# Nanobody variants against a macro domain-containing protein

The target was a macro domain-containing protein, with this sequence: MSAKRDIFVFGSNLAGRHGGGAARFALDNHGAVYGQGIGLQGNSYGIPTKDFYIETLPLDIIEDHVCSFKAFARQHDELTFYVTPIGCGLAGYKRPQIRPMFADMPSNCRFAETWDEAD

The starting nanobody, numbered sequentially along its chain, was: EVQLVESGGGVVQPGRSLRLSCAASGFTLGYYWVHWVRQAPGKGLEWIGNIASPSNANYNPSLKSLVTISRDDSTNTLYLQMNSLRAEDTAIYYCARIHIYRGEIIEVGDDYWGKGTLVTVSS

Predicted starting complex, target first:
Amino acid sequence: MSAKRDIFVFGSNLAGRHGGGAARFALDNHGAVYGQGIGLQGNSYGIPTKDFYIETLPLDIIEDHVCSFKAFARQHDELTFYVTPIGCGLAGYKRPQIRPMFADMPSNCRFAETWDEAD
Amino acid sequence: EVQLVESGGGVVQPGRSLRLSCAASGFTLGYYWVHWVRQAPGKGLEWIGNIASPSNANYNPSLKSLVTISRDDSTNTLYLQMNSLRAEDTAIYYCARIHIYRGEIIEVGDDYWGKGTLVTVSS
């Protein structure tokens, strides 16, 4: 009755070149759209961690995009978001640098099990 | 503070071309998606497009043959080139840091809009 649509939240680049890591997984498995760098796409959501030139974004810019994600999630309680450790793969940040950005997530957001994996 | 300032609007004859500018301040244009949107008198908002990289822009399919979007990162400025203007292109043109899904605008609490620039195509 109340099955919510599950959304895979991945770290993207602003150009939407989903070529590796979680972005490629989202492209192959969750309906991510090549060329779309931000936001809802299929059953996935891109949070940018790299710029249009595939260079790592500063942490304060990533945090701003995480705030935008949280605002989106608050307005879409029909969706359930599974948040991966964005920025902790090819972008090169560590989980303790990123995890605090997701404090006070809306109740329809979950941390994916990949947060528990070793680097 | 985030600001977006459009310019270049005015009255033009049908068939002419016009280039609009959007000067961004308070943020680096290259770190966000910024879009062109227009609103004709008495109509809803219509997404025009954005630019993902210097060589890759995304367009509303109904407008793709009429417009070209470009970006100058050195001046933090977004451009909209419009060709072969028609009376139905009369609108207020905005640049906006907003969310788009399937070509439609999704309102979110941290959206930023310019004041718009009016383009009037007189027949």

Every structure and binding outcome described here came from computational prediction, and none was measured.

## 1. A52→W

Mutating the nanobody's A52, in CDR2, to tryptophan gave a predicted loss. The alanine had rested against target F52, whereas the variant could not be placed on the target with confidence. A space that suited a methyl group was probably too tight for an indole ring, although no reliable structure was available to show a clash. The starting design remained the parent.

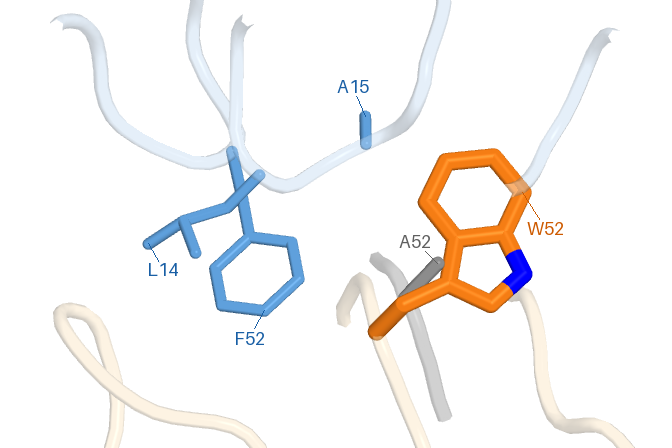
A52→W beside target L14, A15 and F52, with the old side chain in gray, the new one in orange and target residues in blue. Throughout, dashed lines are the polar contacts of just the one model drawn; the description keeps to bonds found in a majority of the models.

## 2. Y32→S

Y32→S, in CDR1, brought a large predicted loss and was dropped. In the parent, the tyrosine hydrogen-bonded to target D64 and lay against both D64 and H65. With serine, no dependable binding arrangement emerged. Serine also carries a hydroxyl, but holds it close to the backbone, so it probably could replace neither the reach nor the surface of tyrosine.

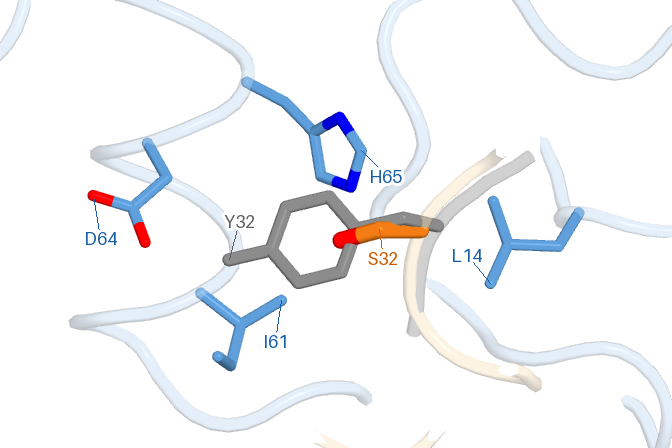
Y32→S with target L14, I61, D64 and H65.

## 3. Y31→V

Valine in place of the neighboring CDR1 tyrosine, Y31, produced a large predicted loss. The parent's side chain nestled against a hydrophobic patch formed by target L57, P58 and I61, while its backbone hydrogen-bonded to target H65. The variant's position on the target was uncertain. Being hydrophobic was apparently not enough here, and the tyrosine stayed.

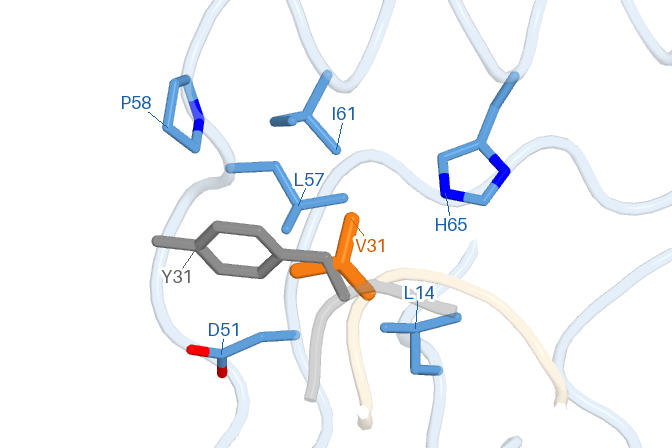
Y31→V, laid onto the parent's pose, near target L57, P58, I61 and H65.

## 4. Y31→E

Glutamate at the same position led to a large predicted loss, leaving the parent unchanged. No convincing complex formed in the model. A carboxylate is costly to remove from water, and the nonpolar side chains of target L57, P58 and I61 would presumably have offered it little in return.

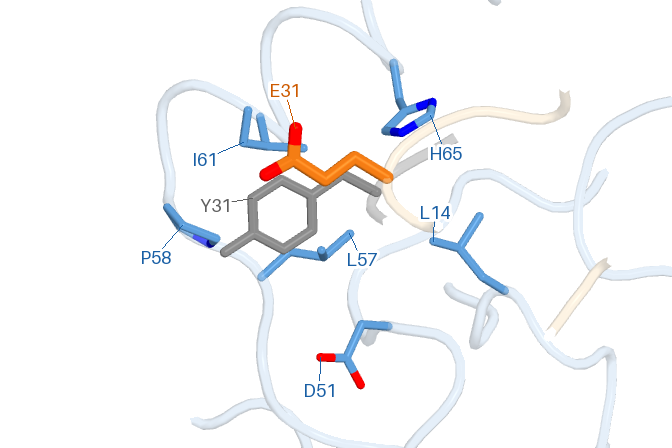
Y31→E, laid onto the parent's pose, near target D51, L57, P58 and I61.

## 5. W33→P

The CDR1 mutation W33→P came out as a predicted loss and was set aside. Tryptophan had hydrogen-bonded to the backbone of target L14 and spread across target L14, G35, Q36, G37, I38 and F52. The proline variant had no well-defined binding mode. Proline lacks both the broad face and the NH donor of an indole, and it restricts the backbone, so any of these differences could have contributed.

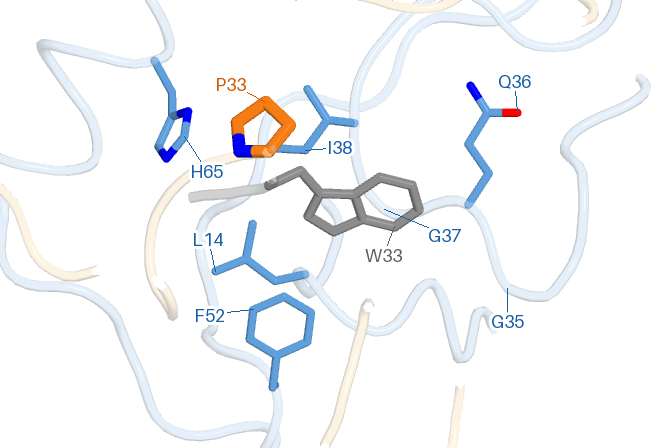
W33→P with target L14, G35 to I38, F52 and H65.

## 6. E107→D

Shortening E107 in CDR3 to aspartate left predicted binding essentially unchanged. Both acids only grazed target Q75, and the one difference elsewhere was that nanobody W33 lost contact with target Q36. A peripheral residue that kept its charge probably had little to alter. The parent retained E107.

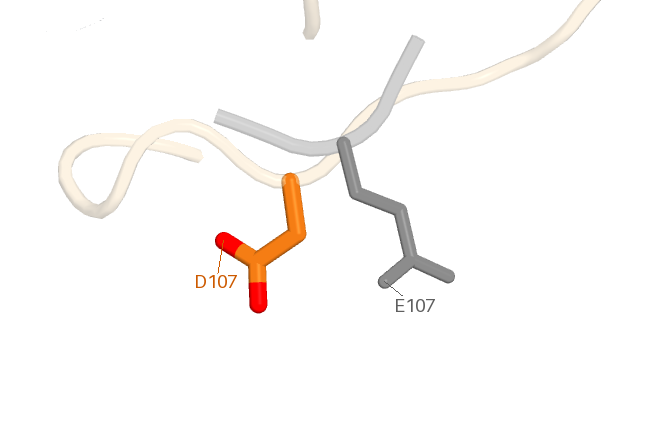
E107→D, with no target residue close enough to be drawn.

## 7. G30→H

Replacing G30 in CDR1 with histidine yielded a predicted gain. Glycine had merely brushed target L14, D51 and F52. Histidine formed a hydrogen bond to D51 and settled against D51 and Y53 in that target loop. Nearby, target F52 gained a contact with nanobody S53 and lost one with nanobody W33.

An imidazole offers a hydrogen-bonding edge and a flat face, which plausibly suited a site with both an acid and an aromatic ring. This variant became the parent.

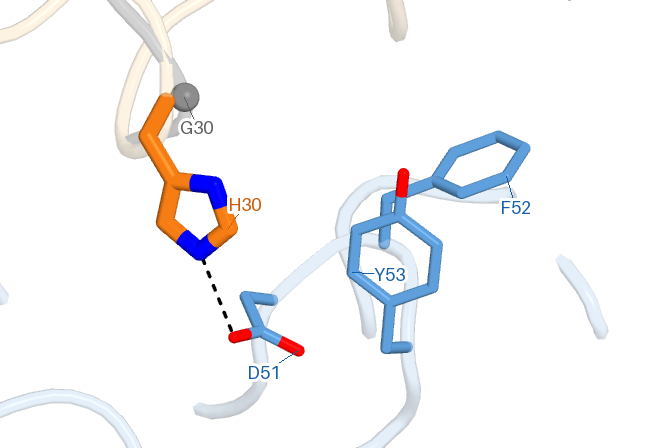
G30→H beside target D51, F52 and Y53.

## 8. S53→G

S53→G, in CDR2, added a predicted gain and was carried forward with H30. Serine had pressed against target F52, while glycine hardly reached it, so the contacts did not explain the improvement. Glycine may have eased crowding or allowed a more comfortable turn in the loop.

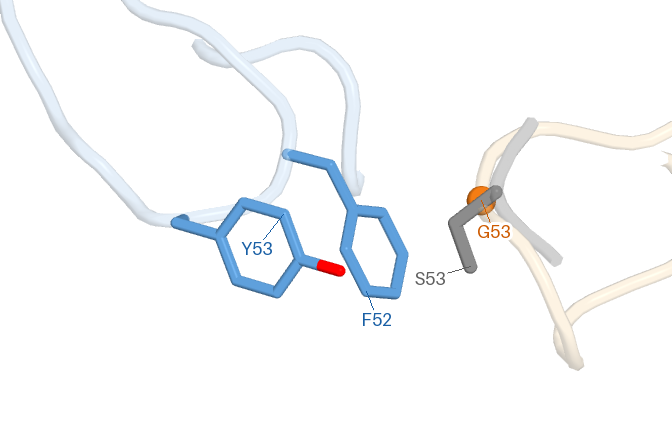
S53→G beside target F52 and Y53.

## 9. Y31→F

Removing the hydroxyl from CDR1's Y31, by mutation to phenylalanine, caused a large predicted loss. The ring still met target L57, P58 and I61, and the backbone hydrogen bond to target H65 survived. Only a hydrogen bond from the backbone of nanobody G109 to target Q75 disappeared. The local contacts did not account for so large an effect, but the comparison suggested that the hydroxyl mattered as well as the ring. Y31 was kept.

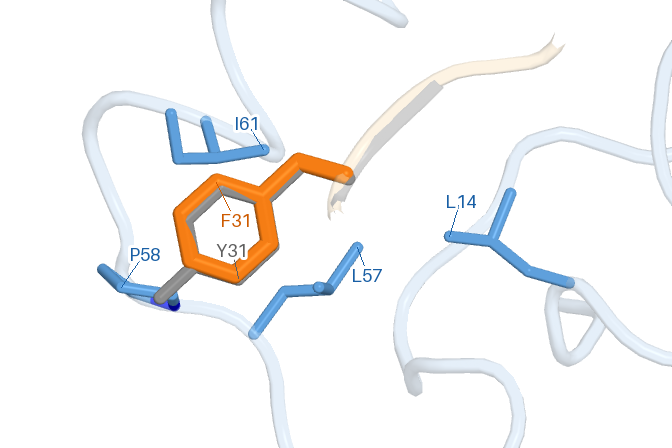
Y31→F with target L14, L57, P58 and I61.

## 10. P54→T

With threonine replacing P54 in CDR2, the result was a large predicted loss. Proline had leaned on target F52 in this parent. Threonine made a backbone hydrogen bond to target Y53, but the nanobody shifted on the target. Its W33 gained target F52 while losing Q36 and G37, and its Y32 no longer packed against target D64.

Proline's rigidity may have helped hold an orientation that suited CDR1, a benefit the new hydrogen bond apparently could not replace. The mutation was discarded.

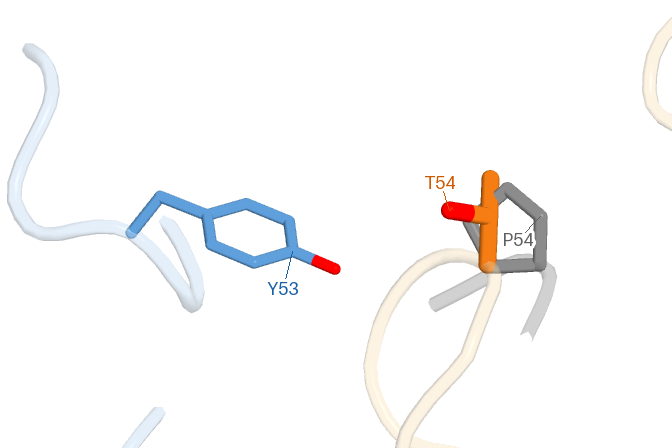
P54→T near target Y53, with the parent laid onto the variant's pose.

## 11. Y32→W

Enlarging Y32 in CDR1 to tryptophan resulted in a predicted loss, so the parent stood. The indole still lay against target D64 and H65 and also reached S68. However, the hydrogen bond to D64 vanished, as did the salt bridge between nanobody R97 and that same aspartate. Extra surface seemed a poor trade for the polar partners of a charged target residue.

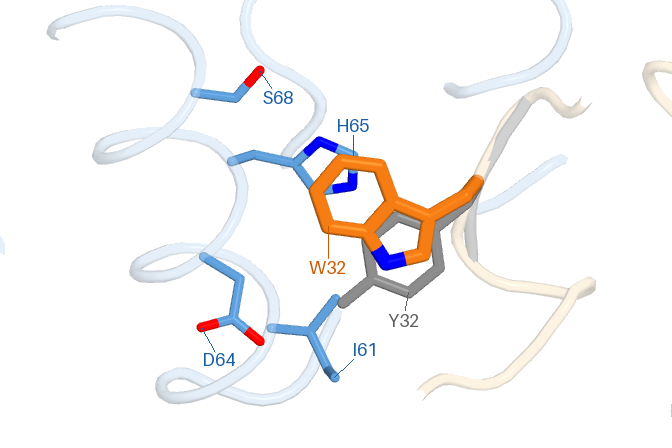
Y32→W with target I61, D64, H65 and S68.

## 12. Y101→R

The CDR3 variant Y101→R showed a large predicted loss and went no further. Arginine preserved contact with target L40, but brought a positive charge close to target R5. Giving up the tyrosine ring probably worsened the fit, and repulsion between the arginines may have added to the cost.

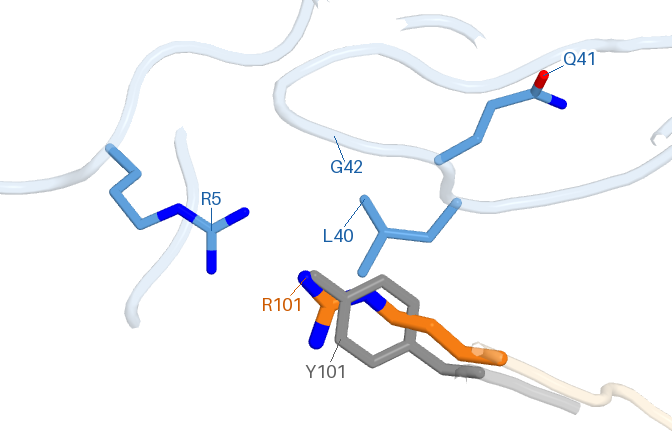
Y101→R near target R5, L40, Q41 and G42.

## 13. Y31→A

Trimming Y31 in CDR1 to alanine gave a large predicted loss. Alanine retained the backbone hydrogen bond to target H65 and touched I61, but no longer reached L57 or P58. Its neighbors adjusted: nanobody H30 traded packing against target D51 for contact and a backbone hydrogen bond with F52, and nanobody Y32 picked up target I61. Nanobody N56 and H99 lost their respective contacts with target F52 and F72.

These rearrangements evidently did not make up for the missing tyrosine, and the parent was retained.

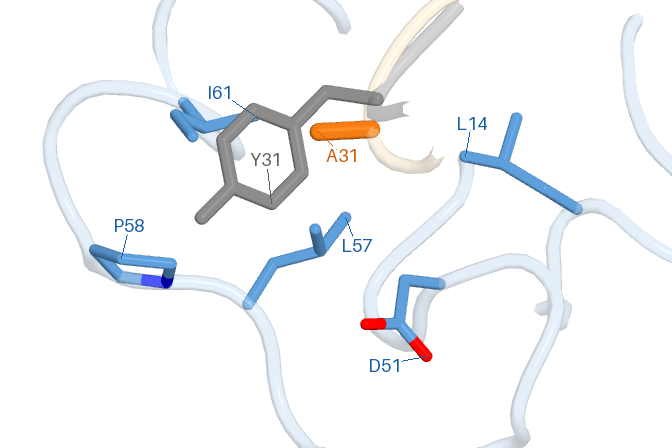
Y31→A with target L14, D51, L57, P58 and I61.

## 14. G109→P

Proline in place of G109, in CDR3, delivered a predicted gain. The glycine backbone had hydrogen-bonded to target Q75, whereas proline rested against that residue. At target S68, nanobody H99 gained a packing contact as nanobody D110 lost one.

Proline limits the shapes a loop can take, so it may have steadied CDR3 in a useful conformation, outweighing the lost hydrogen bond. P109 joined H30 and G53 in the new parent.

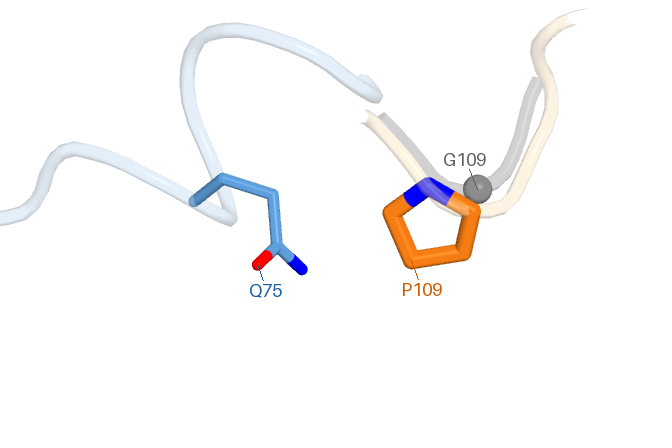
G109→P beside target Q75.

## 15. V108→W

At the adjacent CDR3 position, V108→W incurred a large predicted loss and was not kept. Valine had fitted against target A71 and F72. Tryptophan held on to F72 and hydrogen-bonded to the backbone of target S68, but gave up A71. Nanobody D110 also gained a hydrogen bond to S68, while nanobody H99 lost both its hydrogen bond and its packing with target Y45. The bulky ring probably disturbed the seating of CDR3 more than the new bonds could repay.

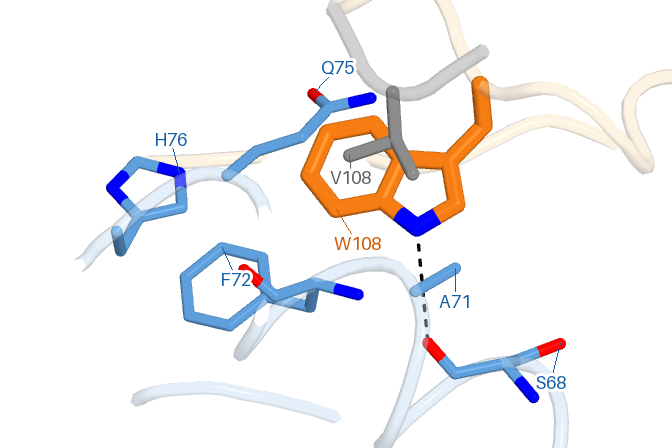
V108→W with target S68, A71, F72, Q75 and H76.

## 16. Y32→V

Changing Y32 in CDR1 to valine meant a large predicted loss. Valine made only glancing contact with target L14 and H65, and neither bonded to nor packed against D64. Farther away, nanobody H99 lost its packing against target Y45 and switched its hydrogen bond at target S68 to the backbone. A short, nonpolar side chain appeared unable to engage D64, and the parent kept its tyrosine.

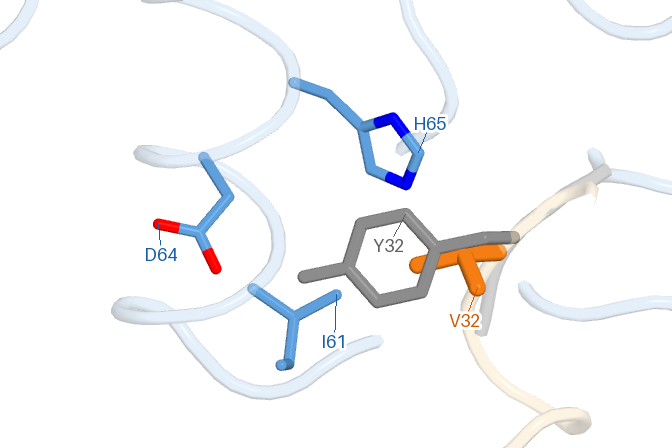
Y32→V with target I61, D64 and H65.

## 17. Y101→L

Leucine at CDR3 position 101 registered a large predicted loss and was rejected. Like tyrosine, it touched target L40. Elsewhere, nanobody H99 stopped packing against target Y45, although nanobody D110 gained contacts with target S68 and nanobody P54 with target F52. These changes did not clearly explain the size of the loss. Since uncharged leucine fared poorly too, repulsion was unlikely to be the whole story for arginine, and tyrosine's ring or hydroxyl probably mattered.

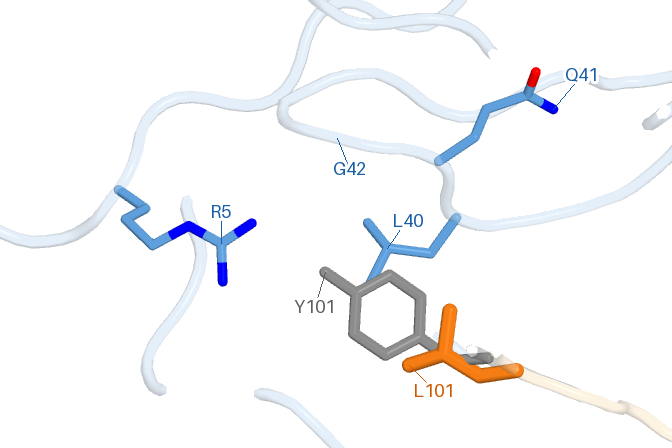
Y101→L near target R5, L40, Q41 and G42.

## 18. Y32→P

Y32→P, in CDR1, ended in a large predicted loss and was not adopted. The variant could not be reliably positioned on the target. Proline had no way to reproduce tyrosine's side-chain hydrogen bond to target D64, and it may also have distorted the loop. Together with serine, tryptophan and valine, it suggested that this position needed both a ring and a well-placed hydroxyl.

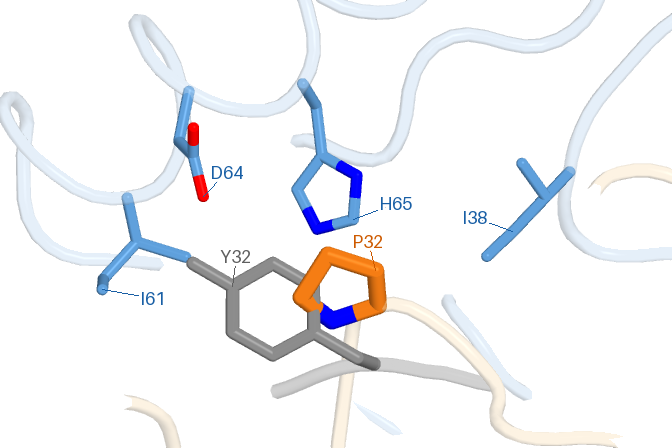
Y32→P, laid onto the parent's pose, near target I38, I61, D64 and H65.

## The resulting design and what the target favored

The best design carried G30→H, S53→G and G109→P. It showed a large predicted gain over the start and had a confidently modelled interface.

Its sequence was: EVQLVESGGGVVQPGRSLRLSCAASGFTLHYYWVHWVRQAPGKGLEWIGNIAGPSNANYNPSLKSLVTISRDDSTNTLYLQMNSLRAEDTAIYYCARIHIYRGEIIEVPDDYWGKGTLVTVSS

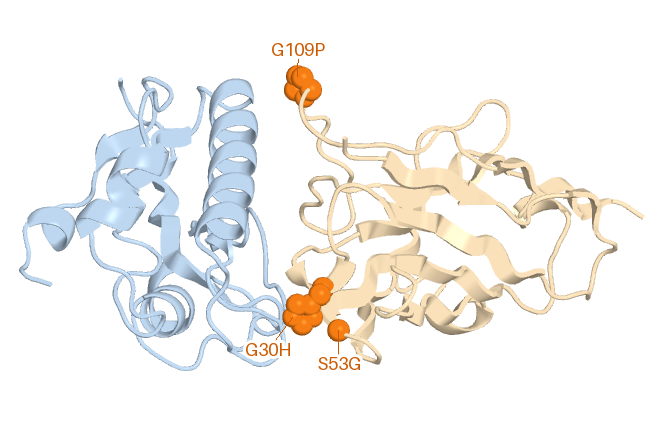
The whole final complex, with the target in pale blue, the nanobody in pale orange and the side chains that differ from the start as orange spheres.

The predictions favored an aromatic CDR1 with precisely placed polar groups. Nanobody H30 bonded to target D51, Y31 covered the target's L57, P58 and I61 patch, and W33 lay along target Q36 to I38 while bonding to the backbone of L14. Nanobody Y32 shared target D64 with R97 of CDR3. No replacement tried at position 31 or 32 matched tyrosine, including the aromatic ones.

Beside target F52 and Y53, the predictions preferred a compact CDR2, with alanine at 52, glycine at 53 and proline at 54. In CDR3 they favored tyrosine at 101 against target L40, a modest hydrophobic side chain at 108 against target A71 and F72, and proline at 109 against target Q75. Nanobody H99 bonded to target Y45 and S68, and nanobody I106 touched target F72, though neither was mutated. Position 107 accepted either acid.

The changes to avoid, by these predictions, were replacing the interface tyrosines, putting proline at 32 or 33, adding tryptophan's bulk at 52 or 108, and probably bringing positive charge near target R5. A new hydrogen bond was no guarantee of a predicted gain when established contacts were lost along with it.